# Nanobody design review: CutA from Leeia

The target was the divalent-cation tolerance protein CutA from Leeia.

Target sequence: MTNSNQIYMVWTNWPEDYDLTSLAHTLLKEKLVACINCFAPVTSYYEWEGRLESAKEIPVLMKTSMDRYPALQAKIIELHPYELPEILAVSTSDGLPAYCQWVENSVANT

Starting nanobody, numbered sequentially along the chain: QVQLVESGGGLVQPGRSLRLSCAASGYISSLYIRAWYRQAPGKQRELVASITSKGRTNYADSVKGRFTISRDNGKNTVYLQMNSLKPEDTAVYYCNVGRHMYWGQGTQVTVSS

Predicted structure:
Amino acid sequence: MTNSNQIYMVWTNWPEDYDLTSLAHTLLKEKLVACINCFAPVTSYYEWEGRLESAKEIPVLMKTSMDRYPALQAKIIELHPYELPEILAVSTSDGLPAYCQWVENSVANT
Amino acid sequence: QVQLVESGGGLVQPGRSLRLSCAASGYISSLYIRAWYRQAPGKQRELVASITSKGRTNYADSVKGRFTISRDNGKNTVYLQMNSLKPEDTAVYYCNVGRHMYWGQGTQVTVSS
């Protein structure tokens, strides 16, 4: 029985010039995500080291399991160009059971 | 869009020092990690040193105590001070920003007697 709260939605942001195709292939091949959505570019505004800055970034949404999230986080940290990458996980409170099962199966090691 | 240019390489005798510099042709976000890598003939490229915006450093074991990475945040310039050079330090040294994103053309360092 798969509980929906074992499915994580993971949000990240990547520089506009990053090779997101290679990222997606790596994460899928290593069964760290069931799927990965790369959005249209946004302008991000933030304060960093006392300066107001902005950058063009690509928001990226990933679906994975609670069990695989630590490995996903570690891989993102390994690959991400920023010294402090944005990595935020949200546990889902409900979901289509067949979809949740598909996510679990997609990232399960056999 | 951003170009990195290394300078300061050359031929030196063992025990001598060199200072590498990396200048950018444009603005580089402070969010990006800065690093130096090297590649000797027939070997894989390896991390030599990295530095964060707050000055936190990391070094390959083979260069600890001999090499020092530093950065000038105001100019987006990164330096590698290489002391007590050894023949095994012979390689092309590459400036790197953002892990895999931006690479310089490389500068040759040759240490031989």

All structures and binding effects described here were predicted by computation, not measured.

Round 1. The changes were Y27R in CDR1 and S53R in CDR2. Binder Y27 had only grazed target E53, while binder S53 hydrogen-bonded to target E49 and E83. The predicted effect on affinity was detrimental, and the starting design remained the baseline. No reliable pose emerged. Arginine may have been too large for the serine's place despite the acidic neighbours, but the changes were not tested separately.

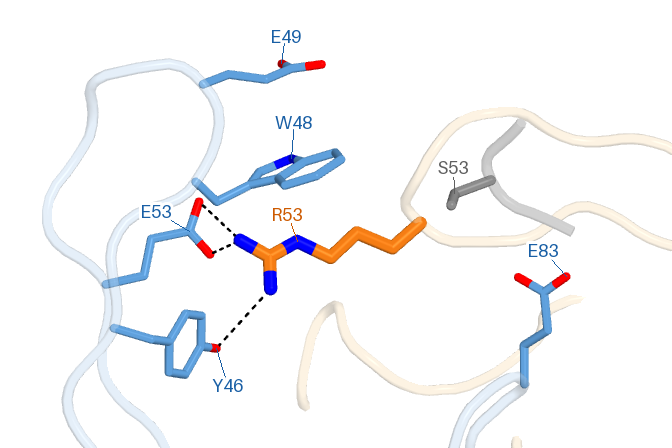
S53R near target W48, E49 and E83, with the old side chain in gray, the new one in orange and target residues in blue. Each close-up shows one of several predicted models, with close polar atoms joined by dashes; a bond that most other predictions lack is treated as absent in the text.

Round 2. Y32W enlarged a CDR1 aromatic that rested against target P15 and Y82. With this change, the binder was predicted to hold the target less firmly, so the baseline stood. The complex could not be modelled with confidence, possibly because the larger ring did not fit the tyrosine's space.

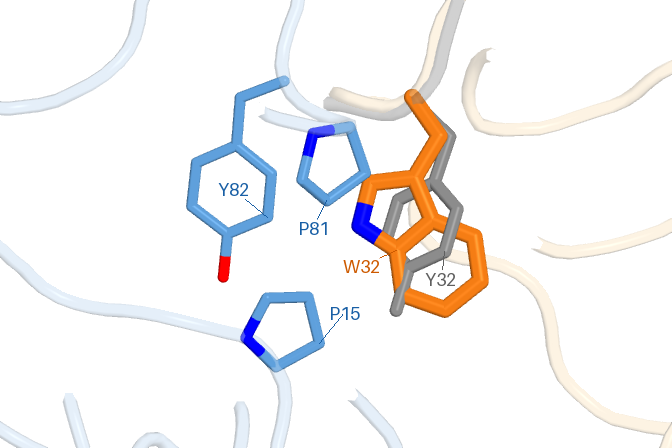
Y32W near target P15, P81 and Y82.

Round 3. S53K replaced the CDR2 serine that bonded to target E49 and E83. Under this variant, the computed interaction was disfavoured, and the change was dropped. Again there was no dependable pose. Together with round 1, this suggested that a long, positive side chain could not substitute for serine's short-range hydrogen bonds.

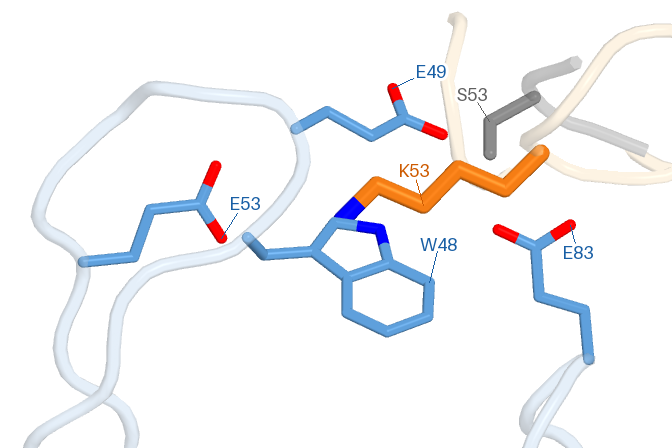
S53K, laid onto the earlier design's pose, near target W48, E49 and E83.

Round 4. I28H in CDR1 was paired with K54R in CDR2. Binder I28 had no persistent contact, and K54 just brushed target E49. Edited this way, the binder was expected to bind more strongly, and it became the baseline. H28 lightly touched target E53 and R54 made no lasting contact, which did little to explain the gain.

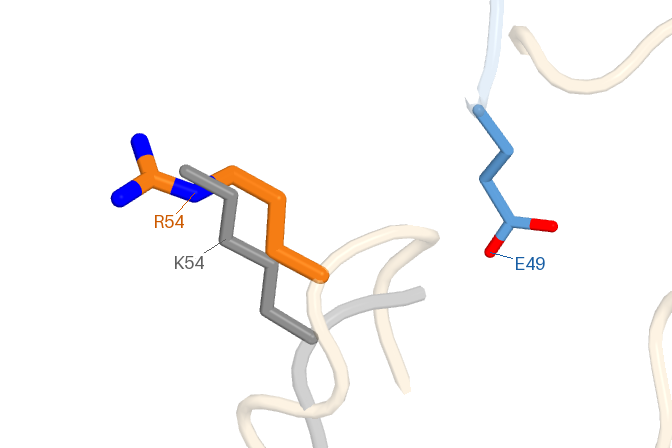
K54R near target E49.

Round 5. The changes were S29R and L31F in CDR1, T52V in CDR2 and Y102L in CDR3. Binder S29 had skimmed target Y46 and E53, and L31 lay against Y46 and Y82 with a backbone bond to E83. Binder T52 touched target E83, and Y102 hydrogen-bonded to D17. The modelled effect on affinity was harmful, and none was kept. The pose was uncertain. Crowding in CDR1 or removal of the Y102 hydroxyl could have contributed, but no cause was isolated.

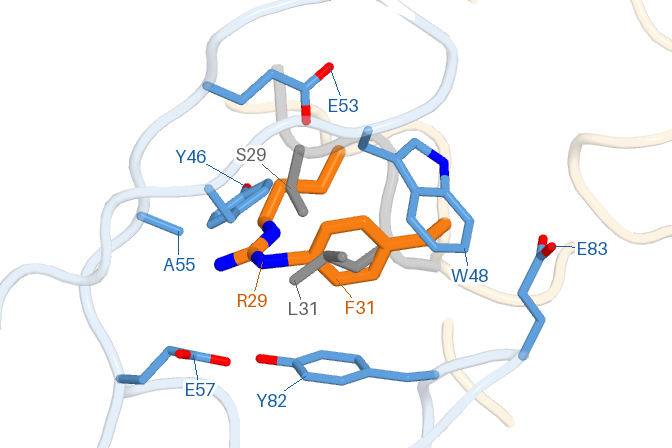
L31F and S29R near target Y46, W48, E53 and Y82.

Round 6. L31R replaced the CDR1 leucine lying against target Y46 and Y82. With it, the predicted hold on the target was firmer, and this design became the baseline. R31 kept those contacts and the backbone bond to target E83, while adding packing on W48, a hydrogen bond to Y82 and a salt bridge with E57. Binder S30 lost its packing on target W48. Arginine probably suited the site because its long stem could lie along the aromatic rings while its charged tip reached the acid.

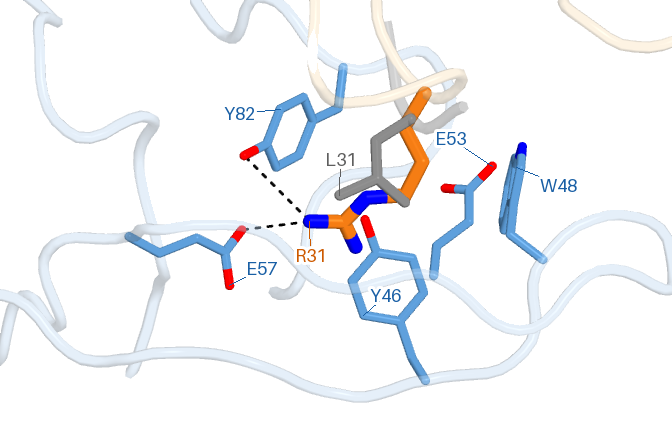
L31R near target Y46, W48, E57 and Y82.

Round 7. M101N altered a CDR3 residue nestled against target P15, D17, Y18 and P81. The interaction was predicted to be strongly disfavoured, and methionine stayed. N101 retained only the Y18 contact, and binder I33 came away from target Y82. A short, polar side chain apparently could not cover this largely nonpolar patch.

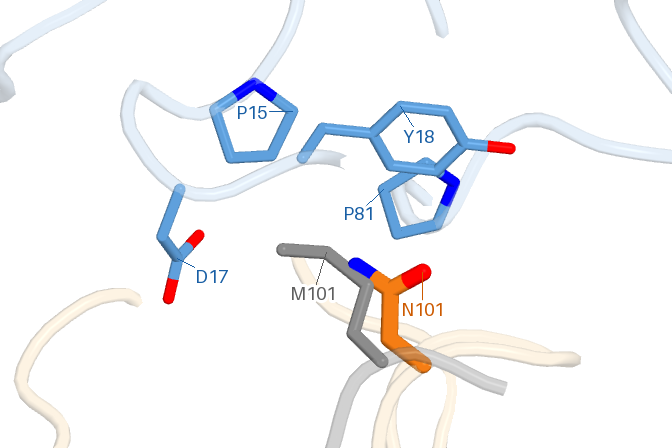
M101N near target P15, D17, Y18 and P81.

Round 8. S30G removed a CDR1 hydroxyl that hydrogen-bonded to target E53. The binder was expected to bind about as strongly as before, so the baseline was unchanged. G30 formed a backbone hydrogen bond to target W48 instead, which may have offset the loss.

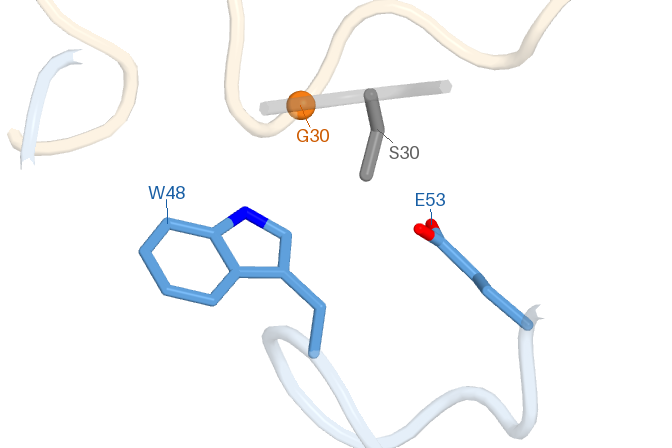
S30G near target W48 and E53.

Round 9. H28I and S29F in CDR1 came with H100N and M101L in CDR3. Binder H28 and H100 had grazed target S54 and L79, respectively. Binder S29 hydrogen-bonded to target Y46, and M101 covered the patch around Y18. The computed effect on affinity was unfavourable, and the set was discarded. F29 packed against target Y46, A55 and Y82, but binder R31 lost its hydrogen bond to Y82. I28 and N100 had no stable contacts, and L101 reached only target P15 and Y18. The new ring may have disturbed R31, though blame could not be assigned.

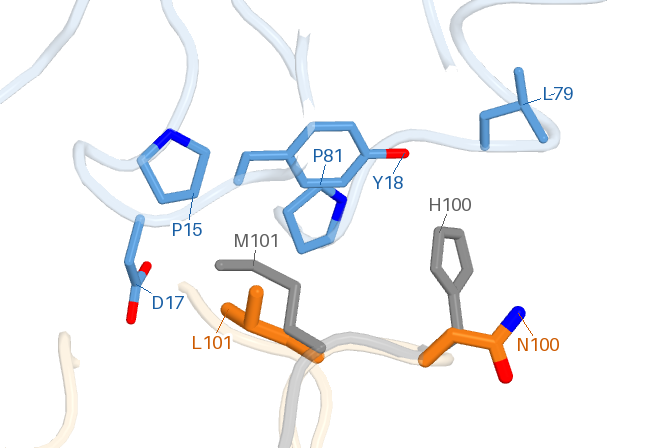
M101L and H100N near target P15, Y18, L79 and P81.

Round 10. Y27I and R34K in CDR1 were combined with R99K and M101L in CDR3. Binder Y27 and R34 had no regular target contact. R99 bonded to the backbone of target I77, E78 and H80 and leaned on E78, L79 and H80, while M101 covered the Y18 patch. With these changes, the binder held the target more firmly in the prediction, and all were carried into the baseline.

K99 kept the backbone bonds but packed only on target H80. L101 matched methionine's contacts this time, I27 and K34 stayed clear of the target, and binder S30 gained a backbone bond to target E53. Both CDR3 replacements preserved the local chemistry, but the source of the gain was unclear.

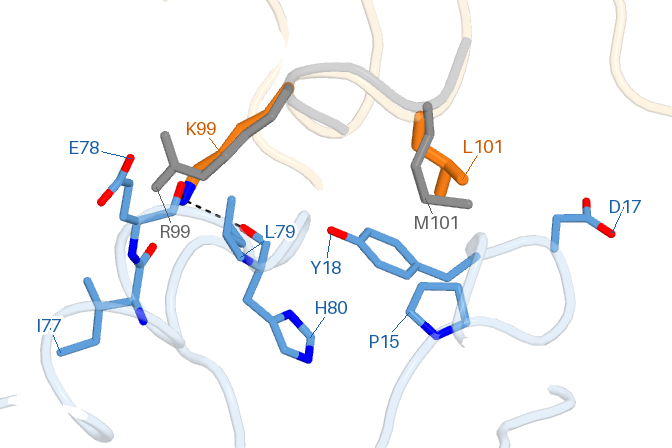
R99K and M101L near target P15, Y18, I77, E78 and H80.

Round 11. G98P replaced a CDR3 glycine in slight contact with target P81. Under this variant, the modelled interaction was heavily disfavoured, and glycine was retained. P98 still only grazed P81, but binder I33 lost its backbone bond to that residue, K99 its packing on target H80, and L101 its contact with target D17. Proline's rigid backbone probably distorted the loop.

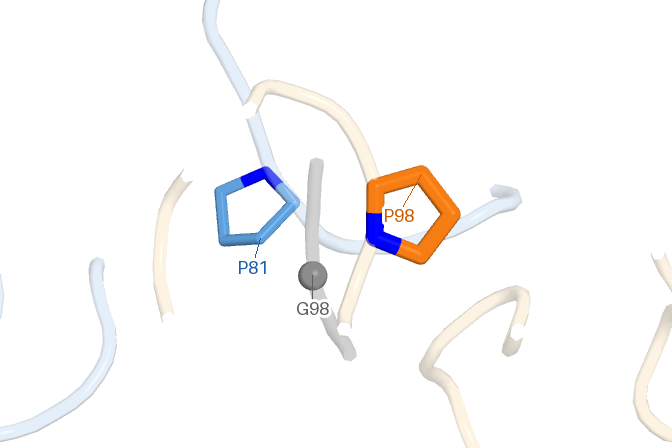
G98P near target P81.

Round 12. The changes were S29E, T52P, S53A and L101R, spanning all the CDRs. Binder S29 had bonded to target Y46, T52 touched E83, S53 bonded to W48 and E83, and L101 filled the Y18 patch. So edited, the binder was expected to bind much less strongly, and the baseline stood.

E29 lay against target Y82 and P52 against E83. A53 touched target W48 and E49 but kept only its backbone bond to E83. R101 formed a salt bridge with target D17 but left P15, and binder R71 replaced R54 as the partner of target E49. The new charge pairs apparently did not repay the lost hydrogen bonds and nonpolar contact.

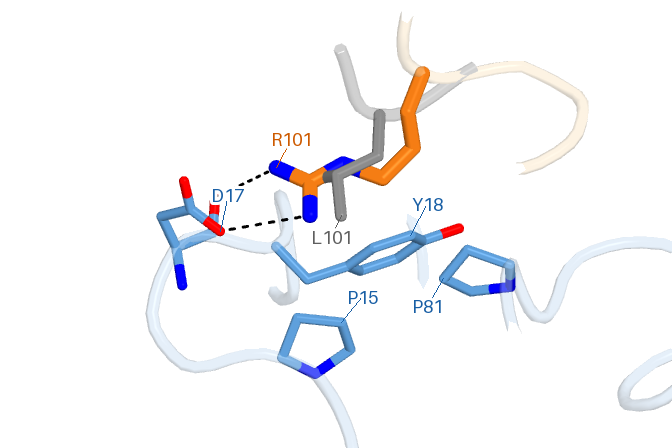
L101R near target P15, D17, Y18 and P81.

Round 13. T52E and R54T in CDR2 accompanied K99A and L101G in CDR3. Binder T52 had touched target E83, R54 formed a salt bridge with E49, K99 bonded to the backbone around H80, and L101 covered the Y18 patch. The predicted effect on affinity was severely detrimental, and nothing was kept. E52 placed a negative charge beside target E83, while T54, A99 and G101 made only glancing contacts. Repulsion and lost contacts probably both contributed.

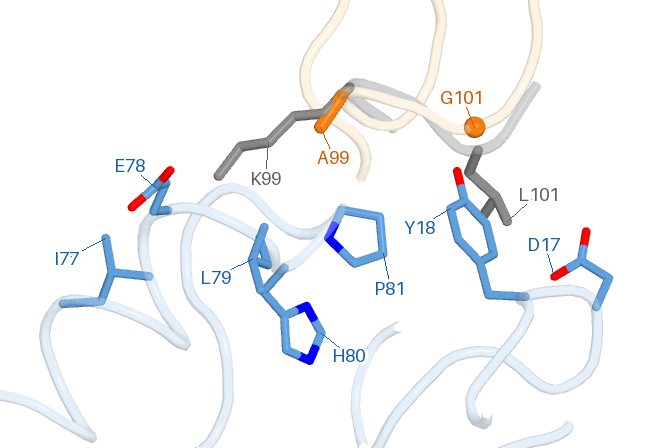
K99A and L101G near target Y18, I77, H80 and P81.

Round 14. R31I in CDR1 was paired with K99N in CDR3. Binder R31 had packed among the target's aromatics, bonded to Y46 and Y82 and paired with E57, while K99 bonded to the backbone of I77, E78 and H80. With both changes, the computed hold was weaker, and they were dropped. I31 kept the packing but lost the side chain's polar bonds. N99 bonded to the backbone of target E78, L79 and H80, no longer reaching I77 or packing on H80. Losing either long, positive side chain could have accounted for the decline.

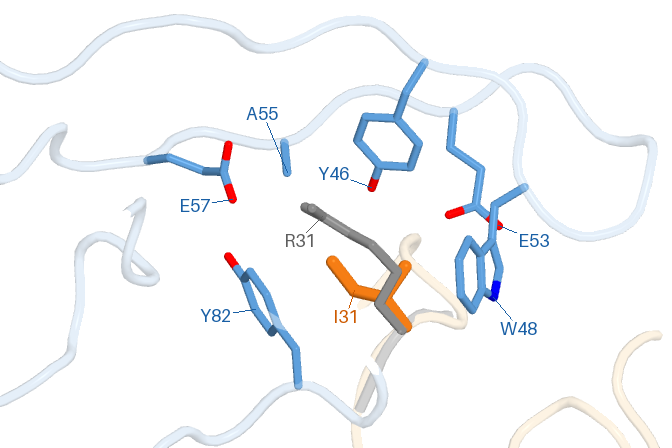
R31I near target Y46, W48, E57 and Y82.

Round 15. K99T shortened the CDR3 lysine that bonded to the backbone of target I77, E78 and H80. The interaction was predicted to be disfavoured, and lysine stayed. T99 kept only the bond to H80. Lysine, like arginine, probably had the reach and charge to engage the exposed carbonyls at the end of this target helix.

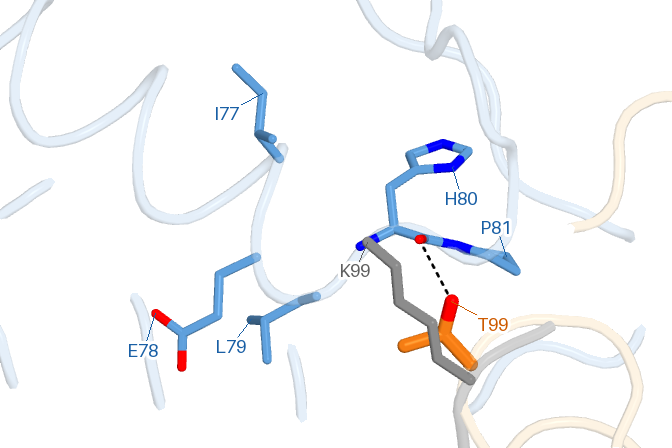
K99T near target I77, E78 and H80.

Round 16. I33M in CDR1 came with G98D in CDR3. Binder I33 had a backbone bond to target P81 and packed on E83, while G98 grazed P81. This binder was expected to bind far less strongly and was set aside. M33 lost the backbone bond and scarcely touched E83, although D98 bonded to target Y18 and packed on P81. As in round 11, replacing G98 coincided with losing that backbone bond, suggesting a need for glycine, but I33M could also have been responsible.

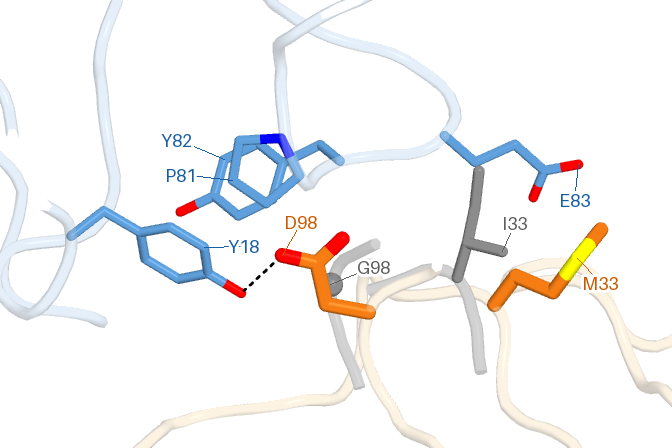
I33M and G98D near target Y18, P81 and E83.

Round 17. L101G removed the CDR3 side chain covering target P15, D17, Y18 and P81. The modelled effect on affinity was strongly detrimental, and leucine remained. No trustworthy pose was found. As with asparagine, the likely problem was leaving the nonpolar patch uncovered.

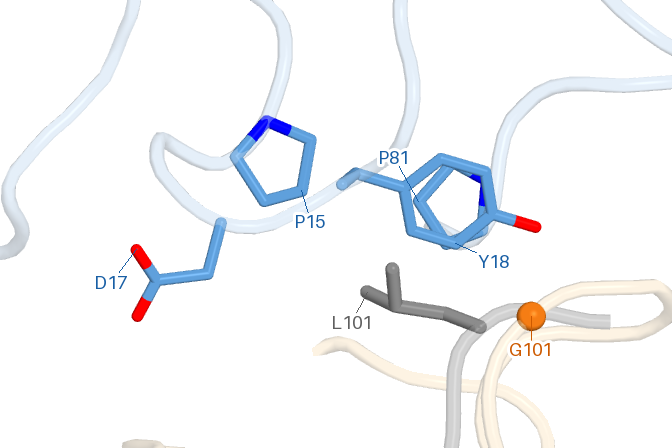
L101G near target P15, D17, Y18 and P81.

Round 18. T52A trimmed a CDR2 residue resting on target E83. With it, the binder was predicted to hold the target more firmly, and the change was kept. A52 still touched E83. Binder H28 gained packing on target E53, and binder S30 and S53 on target W48, while hydrogen bonds from binder S29, S30 and S53 were lost. The smaller residue may have let the loops settle closer, consistent with the larger valine, proline and glutamate appearing only in poorer combinations.

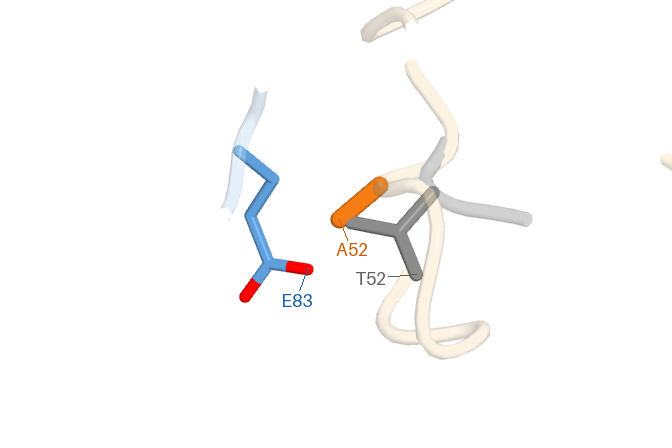
T52A near target E83.

The round 18 design was the best overall, with a confidently modelled interface and far better predicted binding than the start. It carried Y27I, I28H, L31R, R34K, T52A, K54R, R99K and M101L.

Final sequence: QVQLVESGGGLVQPGRSLRLSCAASGIHSSRYIKAWYRQAPGKQRELVASIASRGRTNYADSVKGRFTISRDNGKNTVYLQMNSLKPEDTAVYYCNVGKHLYWGQGTQVTVSS

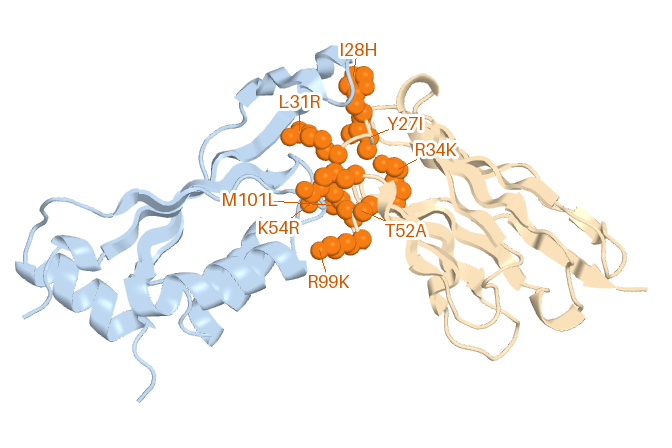
The final complex, with the target in pale blue, the binder in pale orange and side chains differing from the start as orange spheres.

In CDR1, the predictions favoured arginine at binder position 31, lying along target Y46, W48 and Y82 and reaching E57. They also favoured retaining binder Y32 against target P15 and Y82, and I33 with its backbone bond to P81. In CDR3, they favoured glycine at 98, a long, positive residue at 99 for the backbone of target I77, E78 and H80, and leucine or methionine at 101 for the Y18 patch. In CDR2, they favoured alanine at 52 and serine at 53 beside target E83. The final model also paired binder R54 with target E83, framework R71 and N73 with E49, and Y102 with D17, though these were not tested individually.

The predictions argued against tryptophan at binder position 32, long, positive residues at 53, proline at 98, short residues at 99, and glycine or small polar residues at 101. An acid at 52 was also suspect. A nearby target acid was not enough to justify a positive charge, which appeared to help only where the side chain also fitted.